# Editing a minibinder against the DNA ligase D 3'-phosphoesterase domain

Target, a DNA ligase D 3'-phosphoesterase domain-containing protein: MARARFVVHEHAARRAGLHYDLRIEMDGVLKDWAFRKPPPIEPGVKRYGVQQEDHDLSWLDFEGEIKEGYGAGTMKIWDKGEYELLEMDKEKMVLRLYGSKLRGRYILLRFKDGWLFFKTGV

Starting minibinder, 63 residues: MSPEQERLFREFERLVERAKREGYTEEIYRESRELVRRARASGMSEQLIAETMLMLAEYMPYQ

Backbone model:
Amino acid sequence: MARARFVVHEHAARRAGLHYDLRIEMDGVLKDWAFRKPPPIEPGVKRYGVQQEDHDLSWLDFEGEIKEGYGAGTMKIWDKGEYELLEMDKEKMVLRLYGSKLRGRYILLRFKDGWLFFKTGV
Amino acid sequence: MSPEQERLFREFERLVERAKREGYTEEIYRESRELVRRARASGMSEQLIAETMLMLAEYMPYQ
Repeated sequence: MARARFVVHEHAARRAGLHYDLRIEMDGVLKDWAFRKPPPIEPGVKRYGVQQEDHDLSWLDFEGEIKEGYGAGTMKIWDKGEYELLEMDKEKMVLRLYGSKLRGRYILLRFKDGWLFFKTGV
Repeated sequence: MSPEQERLFREFERLVERAKREGYTEEIYRESRELVRRARASGMSEQLIAETMLMLAEYMPYQ
């Protein structure tokens, strides 16, 4: 059972405004989703977000200022840890997260032109 | 951005303003799909498209 890494960045972007980037290590890159509000810590809340382009693994530990480009602004780690991929298909990823804030069973589910992210259990 | 991409971005901004007033209705969702399709056809980067969609996402009922 292989664990991979994840990070959630709180990103105060000058253009897009405050949002939260969920980044998970997969296939040598970070797969990336942006949400307007913090990822849910408890069941019963679903966040709608948009998938962004893959990021380099160096972002796993990044904090600081981004000077130029679409993501210009400041970035702070909101949570990080490991995860296990429990299930995956083209429409759904089921994850077990081992973060400081995000712990337990989570689903990323394709929905409309984006994704829903929510906790389903421990 | 090209002049076409600038026009599309302004259309998107107007759609965001409508969503702010009305909420993220099914009509606004359909219009956003059309705008995204046109944005891709114009060569707008996927990164910029995602950022504009994130602005609209603020008004989704799933928060």

The site on the target combines strand residues, including Ala34, Tyr48, Gly49 and Val50, with loops bearing Arg15, Arg36, Lys46, Tyr70, Phe111, Lys112 and Asp113. The binder meets it with helices 2 and 3 and its C-terminal tail. All structures and binding effects here are model predictions, and experiments might show otherwise.

Each candidate is made from, and compared with, the baseline: the best design so far.

## 1. M60L

M60L is expected to reduce affinity sharply. In the binder's tail, Met60 rests against target Tyr48, but with leucine the model cannot place the binder reliably. Leucine is also hydrophobic, though shorter and branched, so the starting design may depend on methionine's reach or flexibility.

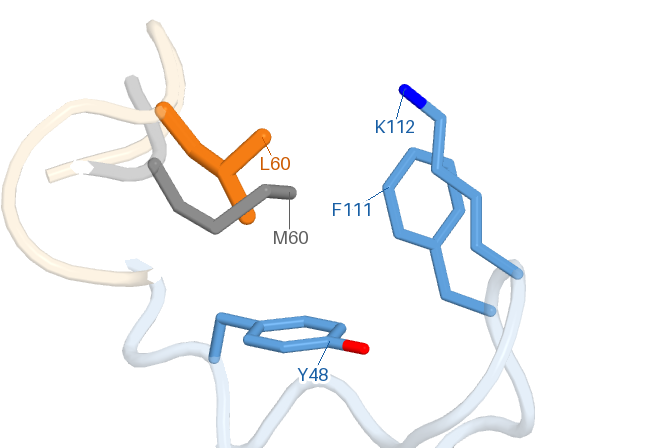
M60L beside target Tyr48, Phe111 and Lys112, with the old side chain gray, the new one orange and target residues blue. In every panel, a dashed line is a polar contact in that particular model; the description keeps to bonds found in a majority of the models.

## 2. E46S

With E46S, the modelled interaction gets weaker. Binder Glu46, in helix 3, touches target Glu53, and the serine variant has no dependable bound position. Removing one of two neighboring negative charges might seem helpful, but serine's small size or lower helix propensity may outweigh that.

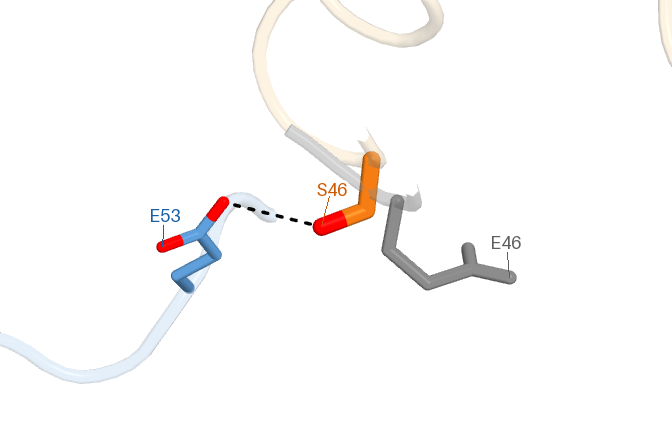
E46S next to target Glu53.

## 3. R33H, Q47M, L48I

The combination R33H, Q47M and L48I ranks worse. In the baseline, binder Arg33 lies against target Asp113, while binder Gln47 and Leu48 meet target Tyr70. The candidate's docking is uncertain, and no single edit can be blamed.

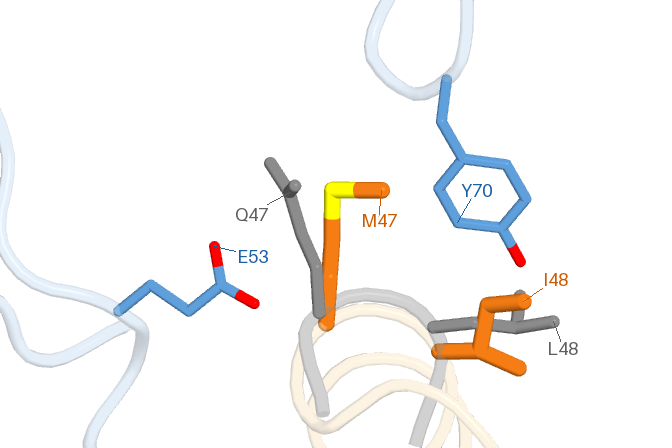
Q47M and L48I with target Glu53 and Tyr70.

## 4. Y62E

Y62E is predicted to be deleterious. Binder Tyr62 lies against target Lys46, Phe111 and Leu116, and no clear binding mode emerges once it is replaced. A carboxylate is probably a poor substitute for an aromatic ring on this largely nonpolar patch, even with a lysine nearby.

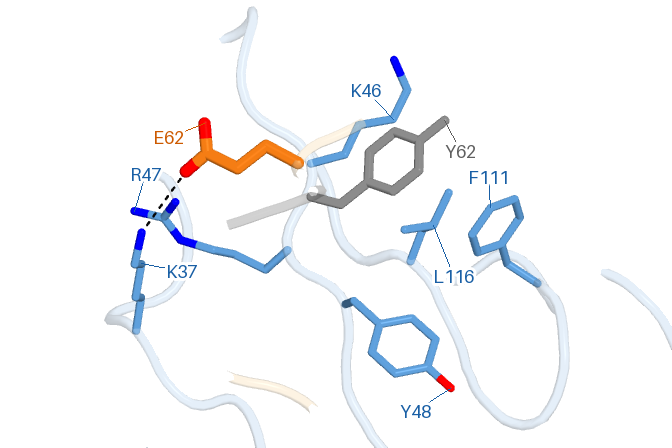
Y62E among target Lys46, Phe111 and Leu116.

## 5. L54Q

L54Q brings a large predicted loss. From helix 3, binder Leu54 reaches target His19, Ala34, Phe35, Arg36 and Val50. With glutamine, the model finds no convincing complex. Burying an amide costs its hydrogen bonds to water, which this surface probably cannot replace.

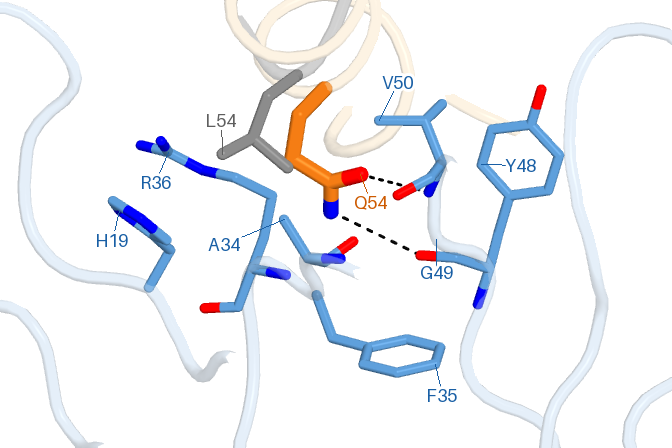
L54Q surrounded by target His19, Ala34, Phe35, Arg36 and Val50.

## 6. Q63F

Q63F is expected to reduce affinity. The binder's last residue, Gln63, touches target Lys37 and forms a backbone hydrogen bond with target Arg47. Phenylalanine leaves the binder's placement in doubt, perhaps because a bulky ring suits this polar edge poorly.

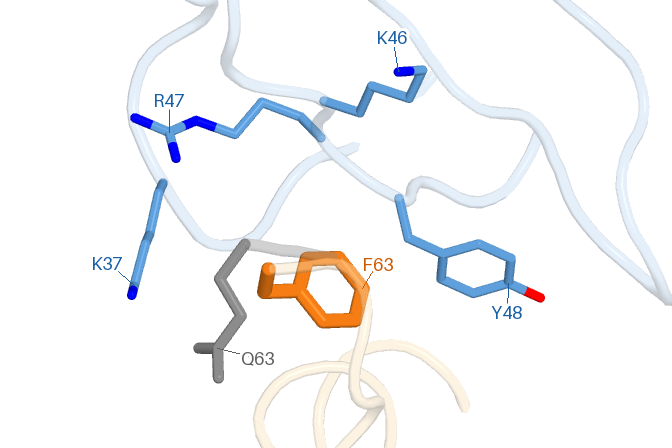
Q63F near target Lys37, Lys46, Arg47 and Tyr48.

## 7. R33H, M55R, A57G

Together, R33H, M55R and A57G give a large predicted gain, and all three enter the baseline. Binder His33 keeps arginine's contact with target Asp113 and adds a hydrogen bond to it. Binder position 55 has no consistent target partner before or after, and Gly57 only grazes the target's Tyr48, against which alanine rested.

Contacts also change along helix 3. Binder Glu51 gains a hydrogen bond to target Tyr70, binder Gln47 gains a backbone hydrogen bond with that same residue, and binder Ala50 meets target Val50. The binder's Glu46, Leu48 and Leu54 lose touch with the target's Glu53, Tyr70 and His19, respectively. Removing a methyl group at position 57 may let the helix settle differently, but the credit cannot be divided. R33H also appears in candidate 3, so it does not guarantee a gain.

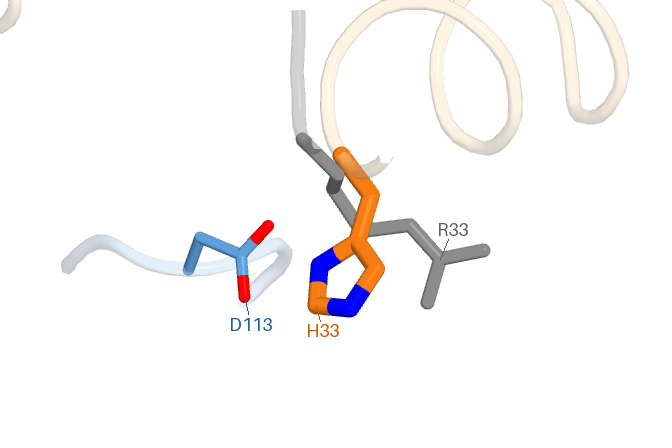
R33H beside target Asp113.

## 8. R40K, E51V, M53Q

With R40K, E51V and M53Q, the modelled interaction gets much weaker. Binder position 40 makes no lasting contact either way. Binder Val51 touches target Ala16 but cannot hydrogen-bond to target Tyr70, which also loses its backbone bond with binder Gln47. Binder Gln53 retains methionine's contact with target Val50 but not with Asp113. Both the lost bonds and a more polar position 53 could contribute.

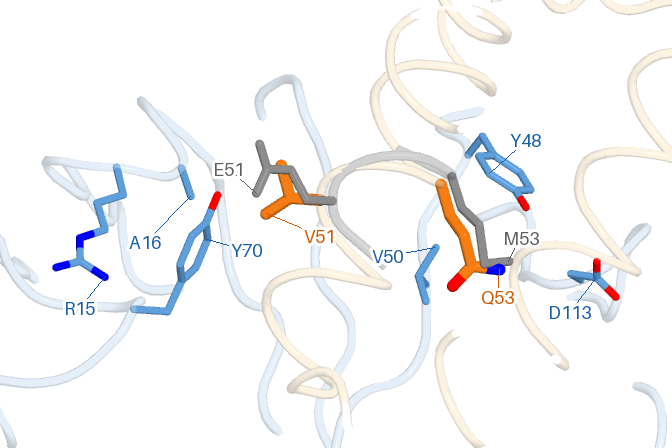
M53Q and E51V with target Ala16, Val50, Tyr70 and Asp113.

## 9. E51H

E51H ranks worse than the baseline. Binder His51 lies against target Ala16 and Tyr70, but the hydrogen bonds from binder positions 51 and 47 to that tyrosine disappear. This single edit suggests that added packing does not make up for glutamate's polar interactions.

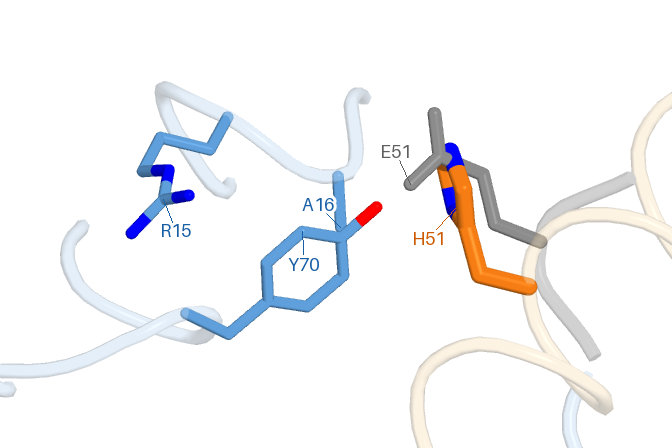
E51H near target Arg15, Ala16 and Tyr70.

## 10. M60Y

M60Y is predicted to be strongly deleterious. In the current baseline, binder Met60 touches target Tyr48, Phe111 and Lys112. Tyrosine keeps the first two and trades the lysine for target Leu116, while binder Ala50 parts from target Val50. The rigid ring may be too large to fit without shifting the binder.

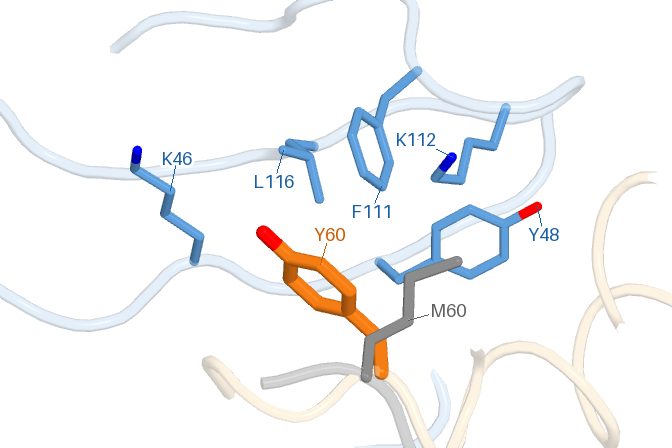
M60Y among target Tyr48, Phe111, Lys112 and Leu116.

## 11. Y29R, L54M, M60E

The candidate carrying Y29R, L54M and M60E ranks far worse. The edits affect binder Tyr29 against target Lys112 and Asp113, binder Leu54 on the target's strands, and binder Met60 against target Tyr48 and Phe111. No reliable complex results. Placing charges where uncharged side chains packed is a plausible cause, although the three effects cannot be separated.

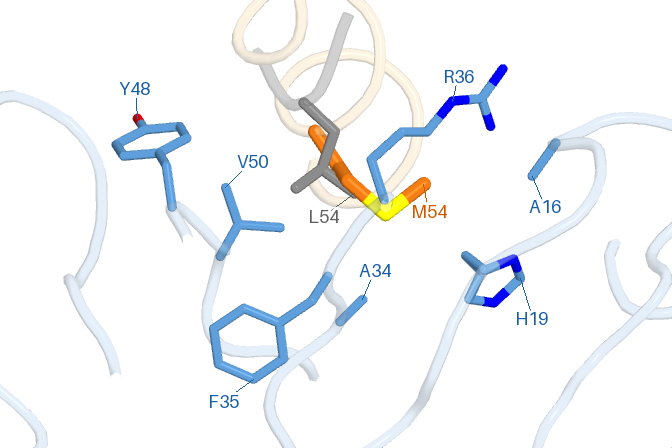
L54M with target Ala34, Phe35, Arg36 and Val50.

## 12. E26D, Y29M, E51M

E26D, Y29M and E51M are expected to reduce affinity greatly. Binder Glu26 forms a salt bridge with target Lys112, which the shorter aspartate scarcely reaches. Binder Met29 still touches that lysine but loses tyrosine's contact with target Asp113. Binder Met51 spreads over target Ala16, His19, Gln52 and Tyr70 without glutamate's hydrogen bond, and binder Gln47 leaves that tyrosine altogether. Again, broader packing seems a poor exchange for specific polar pairings.

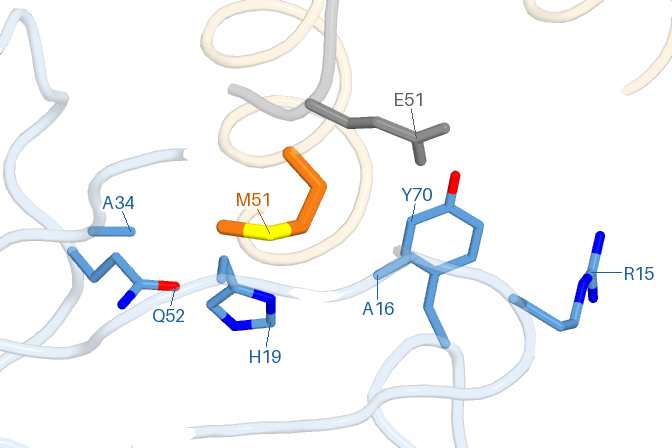
E51M amid target Ala16, His19, Gln52 and Tyr70.

## 13. L54A

L54A makes the modelled interaction much weaker. Binder Leu54 covers target Ala34, Arg36, Gly49 and Val50, and the alanine variant cannot be docked with any certainty. Taken with L54Q, this suggests that the position needs both bulk and nonpolar character.

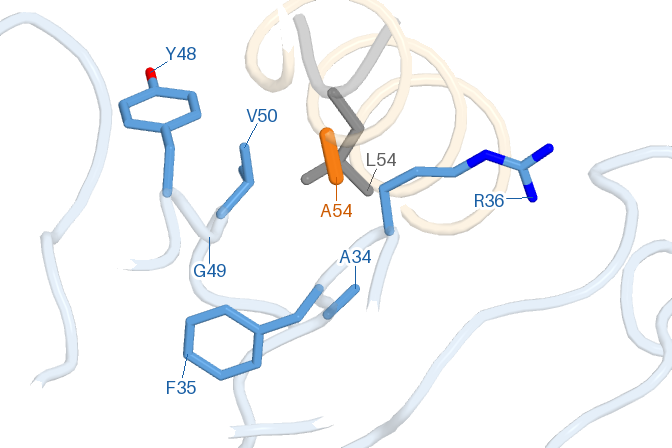
L54A facing target Ala34, Arg36, Gly49 and Val50.

## 14. Y24F, E26D, E58I

Combining Y24F, E26D and E58I produces a large predicted loss. In the baseline, binder Tyr24 and Glu26 engage target Lys112, and binder Glu58 forms a salt bridge with target Arg36. The new arrangement is unresolved, but shortening one acid and removing the other may compromise both salt bridges.

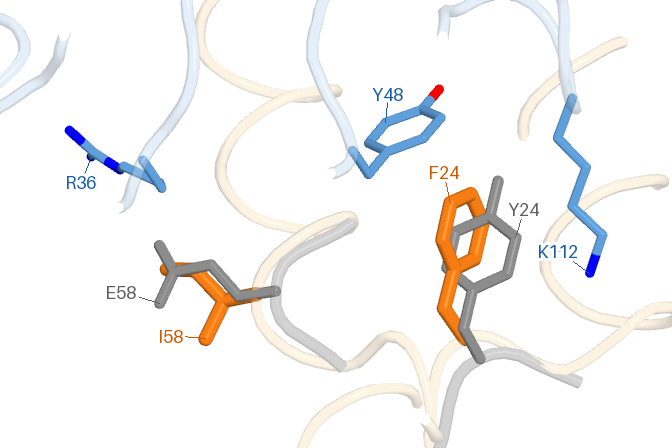
E58I and Y24F with target Arg36, Tyr48 and Lys112.

## 15. M60L

M60L is predicted to be beneficial and joins the baseline. Binder Leu60 touches target Tyr48, Phe111 and Lys112 just as methionine does, so the contacts do not explain the gain. The same edit ranks far worse in candidate 1. Perhaps the interface established by candidate 7 accommodates leucine, which has less flexibility to lose on binding. An edit's effect can depend on the sequence around it.

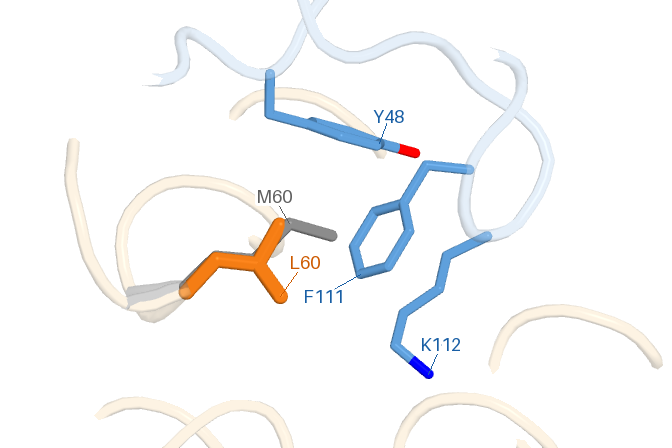
M60L against target Tyr48, Phe111 and Lys112.

## 16. E26Q, Q47Y, G57V

With E26Q, Q47Y and G57V, the design ranks far worse. The model gives no trustworthy placement, so any explanation is tentative. Binder Gln26 lacks the charge for a salt bridge with target Lys112, binder Tyr47 adds bulk near target Tyr70, and binder Val57 may crowd target Tyr48.

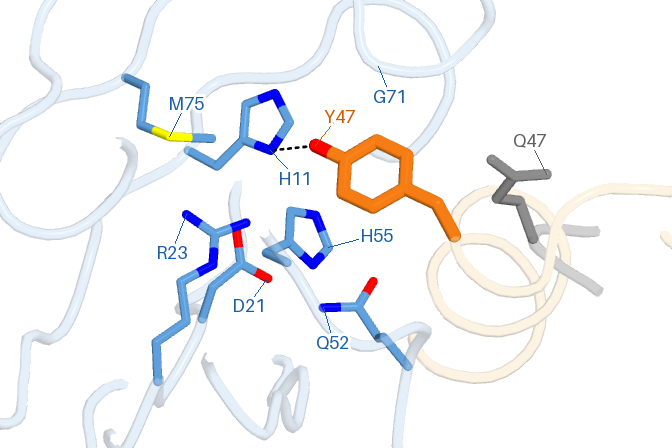
Q47Y near target residues including Gln52, His55, Gly71 and Met75.

## 17. E58D

E58D is predicted to be neutral, and the baseline keeps glutamate. Binder Asp58 preserves both the packing and the salt bridge with target Arg36, while binder Tyr29 gains a hydrogen bond to target Asp113. Charge appears to matter more than length at position 58.

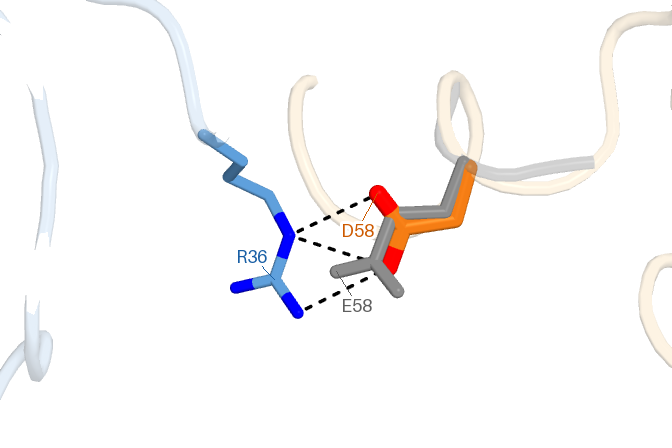
E58D beside target Arg36.

## What this target wants from a binder

The best design is candidate 15, carrying R33H, M55R, A57G and M60L. It ranks far better than the start, and its interface is predicted with confidence.

Final sequence: MSPEQERLFREFERLVERAKREGYTEEIYRESHELVRRARASGMSEQLIAETMLRLGEYLPYQ

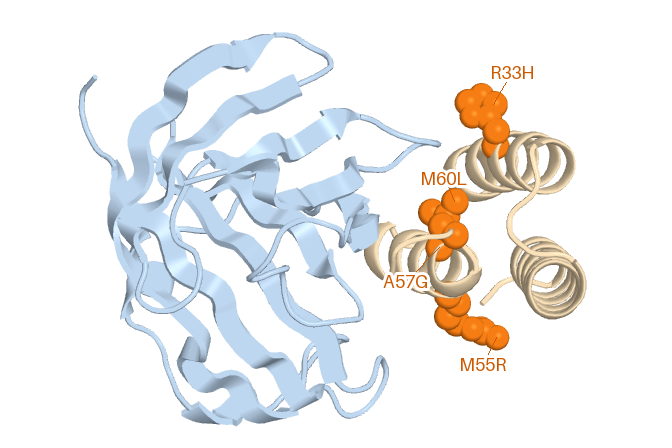
The final complex, with the target pale blue, the binder pale orange and side chains that differ from the start as orange spheres.

The predictions favor a hydrophobic center, with binder Leu54 on target Ala34, Arg36 and Tyr48 through Val50, supported by binder Ala50 and Met53. Against target Tyr48 and Phe111, binder position 60 does best with a medium-sized nonpolar side chain. Leucine is preferred there once the binder has His33, Arg55 and Gly57, which are favored as a set.

Around this center, the predictions favor matched polar partners. Binder Glu26, Glu51 and Glu58 form salt bridges with target Lys112, Arg15 and Arg36, respectively, in the final model, and aspartate also serves at position 58. Binder Tyr24 and Tyr29 rest on target Lys112, and binder His33 hydrogen-bonds to target Asp113. In the tail, binder Tyr62 and Gln63 hydrogen-bond along the target's Lys46 to Tyr48 stretch.

The modelled results argue against a small or polar residue at binder position 54, a large ring at 60 or 63, an acid at 62, and giving up the glutamate at 51 for extra packing.